User: The target is thioredoxin-dependent peroxiredoxin.

Target sequence: MPLAVGDLAPDFVLPAHDGSQVRLSDLRGQRVILWFYPEAMSPGCTQQACGFRDSIEALAAEDLTVLGISRDKVERLTRFAERDAIPFPLLSDEDLQVHLAYDTFGEKQLYGKTVQGVRRTTLVVDAEGRIEHAFYNTKAKNHVEMLRKRLGF

Starting antibody Fv, numbered sequentially along each chain: VH: EVQLVESGGGLVQPGRSLRLSCTASGFDFSDSAMDWVRQAPGKGLEWVAEIRSKMNDYHTEYAESVKGRFTISRDDSKSIVYLQMNSLRTEDTALYYCTRMPQLFFAIGSKDYMPVWGKGTTVTVSS VL: DIQMTQSPSSVSASVGDRVTITCRASQSIIIILNWYQQKPGKAPKLLIYKANRLESGVPSRFSGSGSGTDFTLTISSLQPEDFASYFCQQYLGRPRTFGGGTKVEME

The predicted pose of the binder on its target:
Amino acid sequence: MPLAVGDLAPDFVLPAHDGSQVRLSDLRGQRVILWFYPEAMSPGCTQQACGFRDSIEALAAEDLTVLGISRDKVERLTRFAERDAIPFPLLSDEDLQVHLAYDTFGEKQLYGKTVQGVRRTTLVVDAEGRIEHAFYNTKAKNHVEMLRKRLGF
Amino acid sequence: EVQLVESGGGLVQPGRSLRLSCTASGFDFSDSAMDWVRQAPGKGLEWVAEIRSKMNDYHTEYAESVKGRFTISRDDSKSIVYLQMNSLRTEDTALYYCTRMPQLFFAIGSKDYMPVWGKGTTVTVSS
Amino acid sequence: DIQMTQSPSSVSASVGDRVTITCRASQSIIIILNWYQQKPGKAPKLLIYKANRLESGVPSRFSGSGSGTDFTLTISSLQPEDFASYFCQQYLGRPRTFGGGTKVEME
């Protein structure tokens, strides 16, 4: 079931492409964008990641931290970050435990058919750890522009 | 309080071995990658080695200048990272720092993501 | 590896002077750069992270600027305790690499 505004964001700890581990509850005191995407280095996901990269100064000015989350292995996320100079953590959720907790994997519509897959989703978690915004089933094109407009900056 | 304390430095002859230890406290050591960085007298900082967390399969990486001679390891139960230095050369003479390197992003006030440096331990390789 | 070229290697200055130190990266590191201060026999101390953000407890006379490949640390009015070495570090790519350092010494 999709998370709603005001819900406590499920905590997690995931490995990041840079060899660190990221725990969501350690980021209390700042706003966090959780970006769930289907596959590292695909054209749509690359467009979104580069959009975040190109807006990183504006996001930092709004006290927004970006974490990318996918089912890719850390090694593939490392290649993605190196290829596209991604300046934020890309987190690996291979077993989909975090995806399932956030309702970002499951049945979705693709060209009129029901399939199983990652739902392209962007959530904003506030400084207290609660869902501030939830954008399920987002489009890759102009994603960061849409996000900035919806967040008002 | 986050602390890193290095020990095990000393004077050794070329070709000999030395083992450095670094004791960590004040953070979740088992969740962190740990690094060694050295500084030769009057020179800049040179990264030496890294060992990743258990979640990252304890993956290790070495600078080319030490590969095959140095081994980084860790004991998570004791919160200790080690640097085994074999076949020491005079150019290995340096102050060796244990460090938790900066992560791509860290929050203001989040101690778990900020860079942490020890005070260092001196290794002198001389005849 | 991403090379960091820092200049000058040393500067002689007096208390009250404005000091400017530069780092250039061999490829874009966006804003993923730290500045450290290091006094003899001491561990490096973080001054600036993300190119221009001041670490807690660091005096406001320190400031950082730049993005992409060219970065600057500025000390607006040098104080006696600021005579030290300064270096930059990029942390976008692996291995994380350091500038060669700048020694700020009393004229």

Expert: All structures here are modeled, so every effect on binding is a prediction rather than a measurement.

User: What does light L92N do?

Expert: It is predicted to be severely damaging. Light L92, in CDR-L3, rests against target P87, and with asparagine the model finds no reliable binding arrangement. A polar amide probably suits the proline ring poorly.

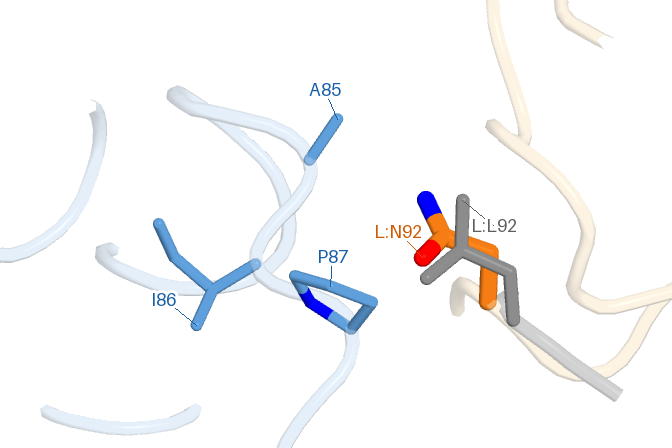
Light L92N near target A85, I86 and P87, with the old side chain gray, the new one orange and target residues blue. In every panel, a dashed line is a polar contact in that particular model; the text counts only contacts that most of the models share.

User: And heavy D31Y?

Expert: This candidate ranks far better and becomes the current lead. The CDR-H1 aspartate makes a hydrogen bond to target Q21 and a salt bridge to target R23, whereas tyrosine simply lies against Q21. Elsewhere, heavy I108 reaches target Q30, and light R96 trades its salt bridge with target D18 for a bond to that residue's backbone. These contacts do not readily explain so large a gain.

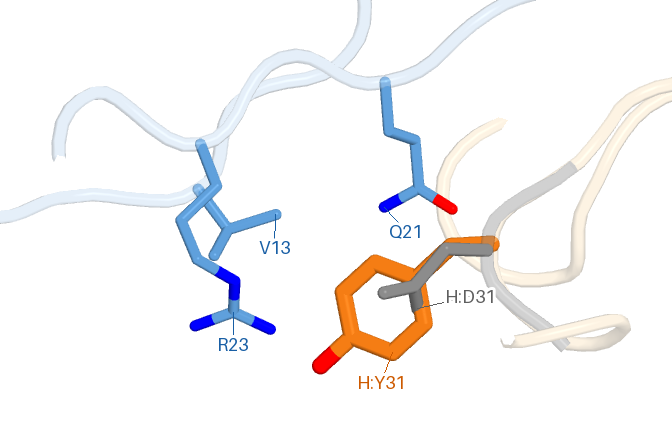
Heavy D31Y beside target V13, Q21 and R23.

User: How does light R53M fare?

Expert: Predicted binding is reduced. The CDR-L2 arginine pairs with target D63 and donates a hydrogen bond to the backbone of target A60. Uncharged methionine keeps no lasting contact, suggesting that these polar links matter.

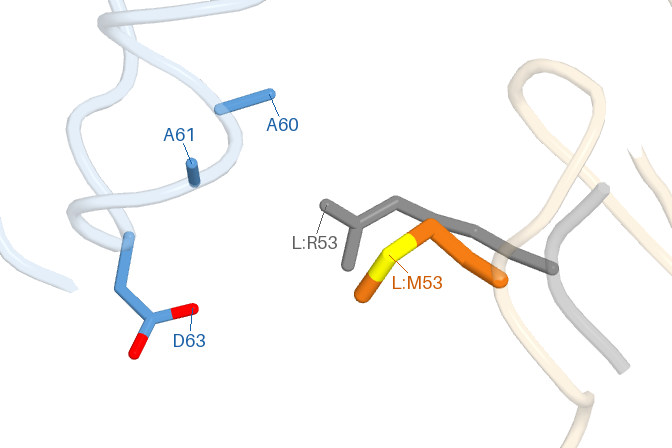
Light R53M with target A60, A61 and D63.

User: What about light I30Y?

Expert: The substitution is predicted to be advantageous and joins the current lead. In CDR-L1, isoleucine touches target R53 and P87. Tyrosine lies against target R53 and I56 and hydrogen-bonds to that arginine, while light S67 gains contact with target E57. A ring with a polar tip plausibly suits this mixed surface.

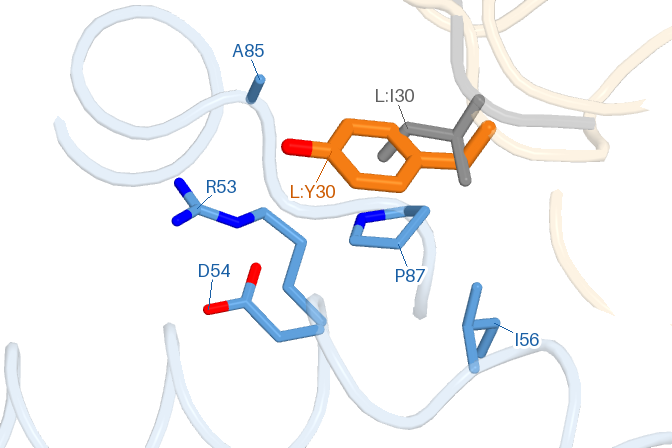
Light I30Y among target R53, I56 and P87.

User: What happens with heavy Q103G?

Expert: It ranks worse than the current lead. The CDR-H3 glutamine sits against target S20, but glycine only grazes target D18, and the backbone bond from heavy F106 to target Q30 disappears. Removing the side chain may both cost packing and loosen the loop.

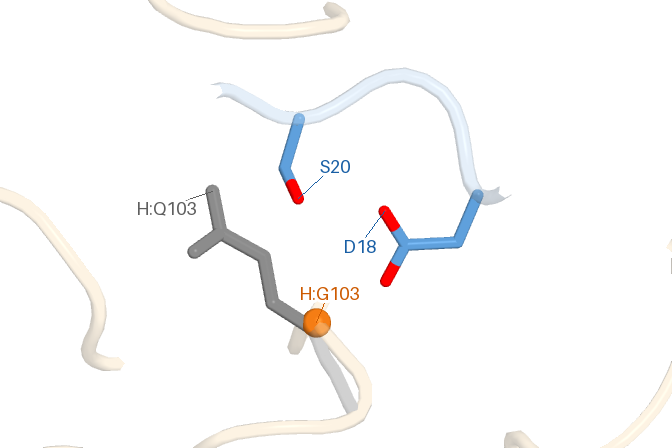
Heavy Q103G near target D18 and S20.

User: And heavy Y31L?

Expert: Predicted binding is essentially unchanged, so tyrosine stays. In the current lead, it touches target V13, Q21 and R23 and hydrogen-bonds to R23. Leucine retains only the Q21 contact. A bulky, uncharged side chain may therefore count for more than that bond.

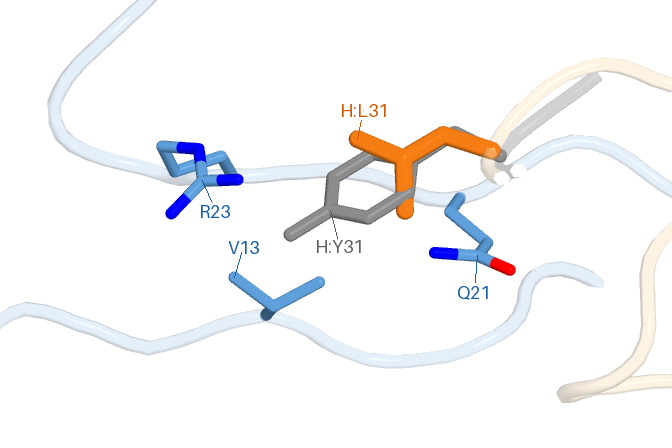
Heavy Y31L beside target V13, Q21 and R23.

User: What does light L92W do?

Expert: This candidate is far less likely to bind, by the model. Leucine fits against target A85 and P87, while tryptophan yields no dependable model of the complex. Since asparagine also fares badly, the site seems to need both nonpolar character and moderate size.

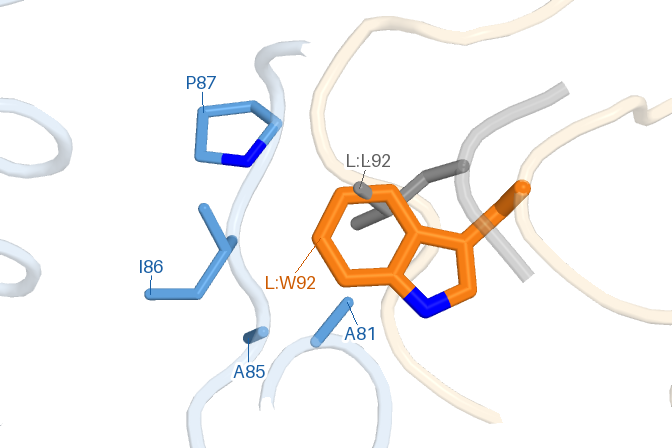
Light L92W with target A81, A85, I86 and P87.

User: How about heavy N56M?

Expert: It is predicted to be tolerated, without enough gain to be kept. The CDR-H2 asparagine touches target G19, and methionine extends to target D18 and T78 as well. However, heavy Y31 and S53 lose their hydrogen bonds to the target, so gains and losses may cancel.

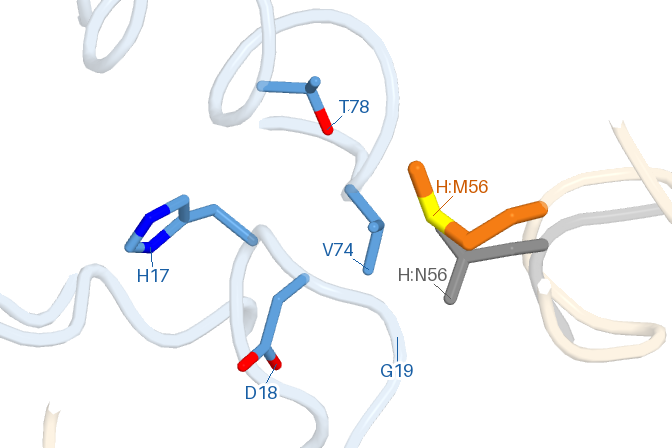
Heavy N56M near target D18, G19 and T78, with the old binder overlaid on the new pose.

User: And heavy S53L?

Expert: Predicted binding is reduced. This CDR-H2 serine hydrogen-bonds to target Q21, whereas leucine leans on target G19, and neighboring contacts shift. The same bond is lost harmlessly with heavy N56M, so the bulk of leucine may be the real difficulty.

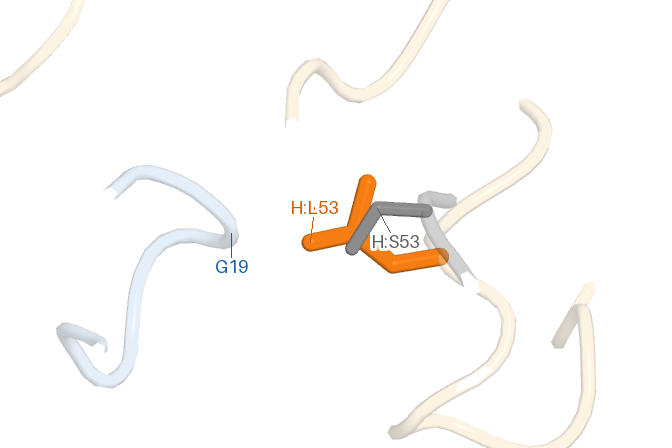
Heavy S53L beside target G19, with the old binder overlaid on the new pose.

User: What comes of heavy F106N?

Expert: It ranks about the same, and the current lead stands. This CDR-H3 phenylalanine bonds to target Q30 through its backbone, while asparagine only brushes Q30. The aromatic ring appears to contribute little.

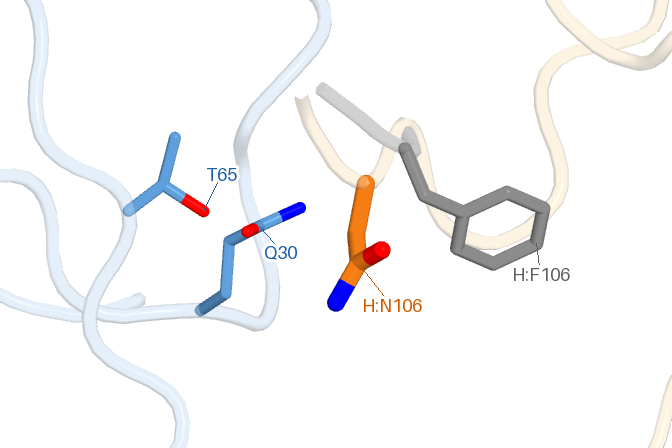
Heavy F106N near target Q30 and T65.

User: What about heavy M55F?

Expert: By the model, it is about as likely to bind, and it is not carried forward. Methionine, in CDR-H2, covers target L14, P15 and Q21. Phenylalanine meets target P15 and G19, apparently exchanging one packing arrangement for a comparable one.

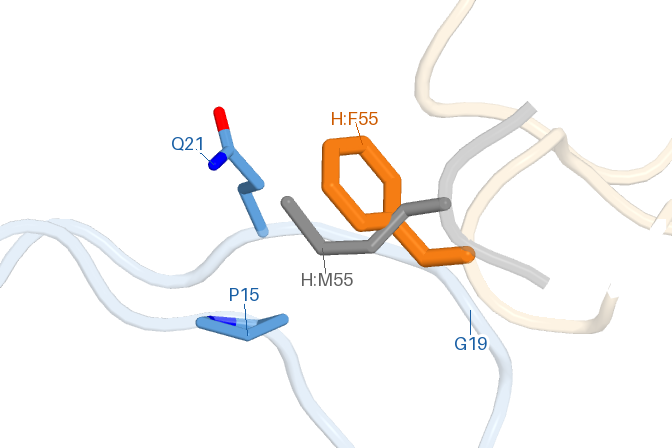
Heavy M55F with target P15, G19 and Q21, the old binder superimposed on the new pose.

User: And heavy M55T?

Expert: This too is predicted to be tolerated, and methionine remains. Threonine gives up target L14, P15 and Q21 for G19 and V74, while heavy S53 and N56 find bonds to the target backbone. The loop seems able to settle around quite different side chains here.

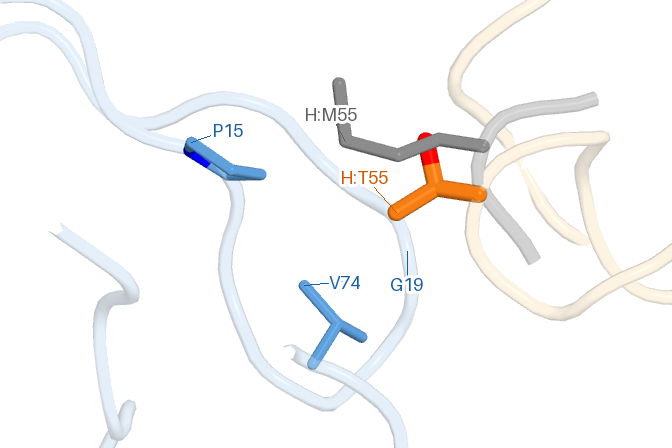
Heavy M55T with target P15, G19 and V74, the old binder superimposed on the new pose.

User: How does heavy F105V fare?

Expert: Predicted binding is improved, making this the current lead. Both side chains rest on target V22 and L27, but nearby in CDR-H3, heavy I108 gains a backbone hydrogen bond to target Q30. The smaller valine may let the loop seat better while preserving the hydrophobic contact.

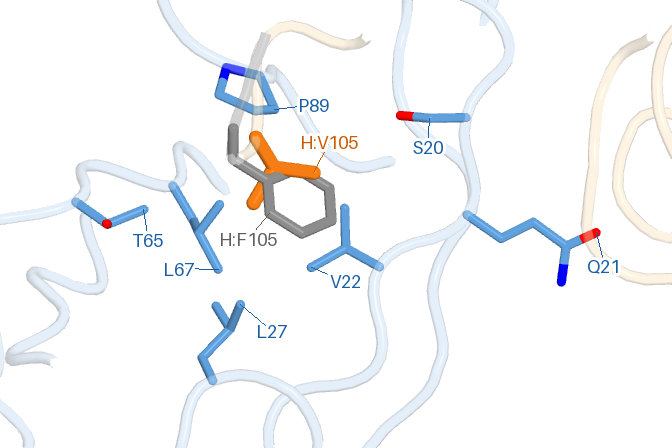
Heavy F105V among target V22, L27, T65, L67 and P89.

User: What does heavy F106S do?

Expert: It leaves predicted binding effectively unchanged and is not adopted. Serine keeps the backbone bond that phenylalanine makes to target Q30, although heavy V105 and I108 lose packing against target V22 and Q30, respectively. Again, side-chain identity seems unimportant here.

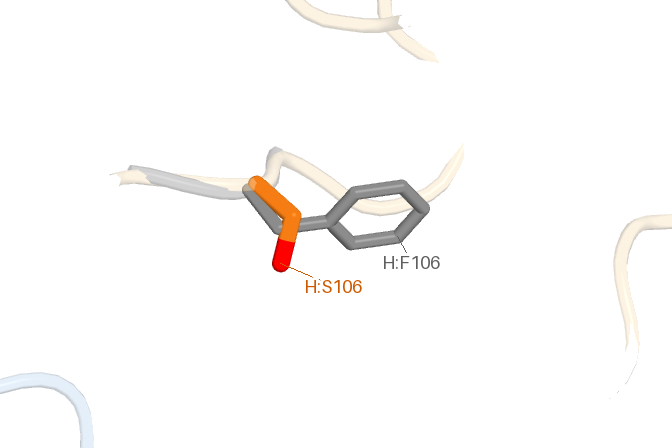
Heavy F106S, with no target residue near enough to be drawn.

User: Which candidate ranks best overall?

Expert: The one combining heavy D31Y, light I30Y and heavy F105V. It ranks far better than the start, and its interface is predicted with confidence.

Its sequence: VH: EVQLVESGGGLVQPGRSLRLSCTASGFDFSYSAMDWVRQAPGKGLEWVAEIRSKMNDYHTEYAESVKGRFTISRDDSKSIVYLQMNSLRTEDTALYYCTRMPQLVFAIGSKDYMPVWGKGTTVTVSS VL: DIQMTQSPSSVSASVGDRVTITCRASQSIYIILNWYQQKPGKAPKLLIYKANRLESGVPSRFSGSGSGTDFTLTISSLQPEDFASYFCQQYLGRPRTFGGGTKVEME

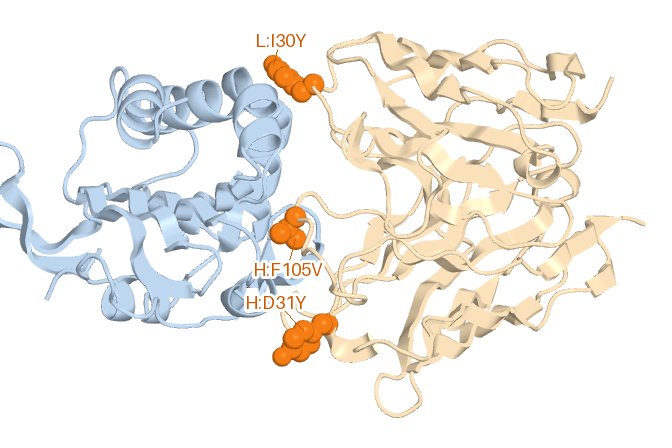
The final complex, with the target pale blue, the binder pale orange and side chains that differ from the start as orange spheres.

User: What does this target want from a binder?

Expert: On the light chain, the predictions favor leucine at 92 against target A85 and P87, arginine at 53 facing target D63, and tyrosine at 30 beside target R53 and I56.

On the heavy chain, they favor a bulky, uncharged residue at 31, a small polar serine at 53, glutamine at 103 against target S20, and a compact hydrophobic residue at 105 over target V22 and L27. Heavy L104 also covers target P87, F88 and P89 in the model, though no substitution tests it. Heavy 55, 56 and 106 accept the alternatives tried without clear benefit.

The predictions argue against asparagine or tryptophan at light 92, methionine at light 53, aspartate at heavy 31, leucine at heavy 53 and glycine at heavy 103.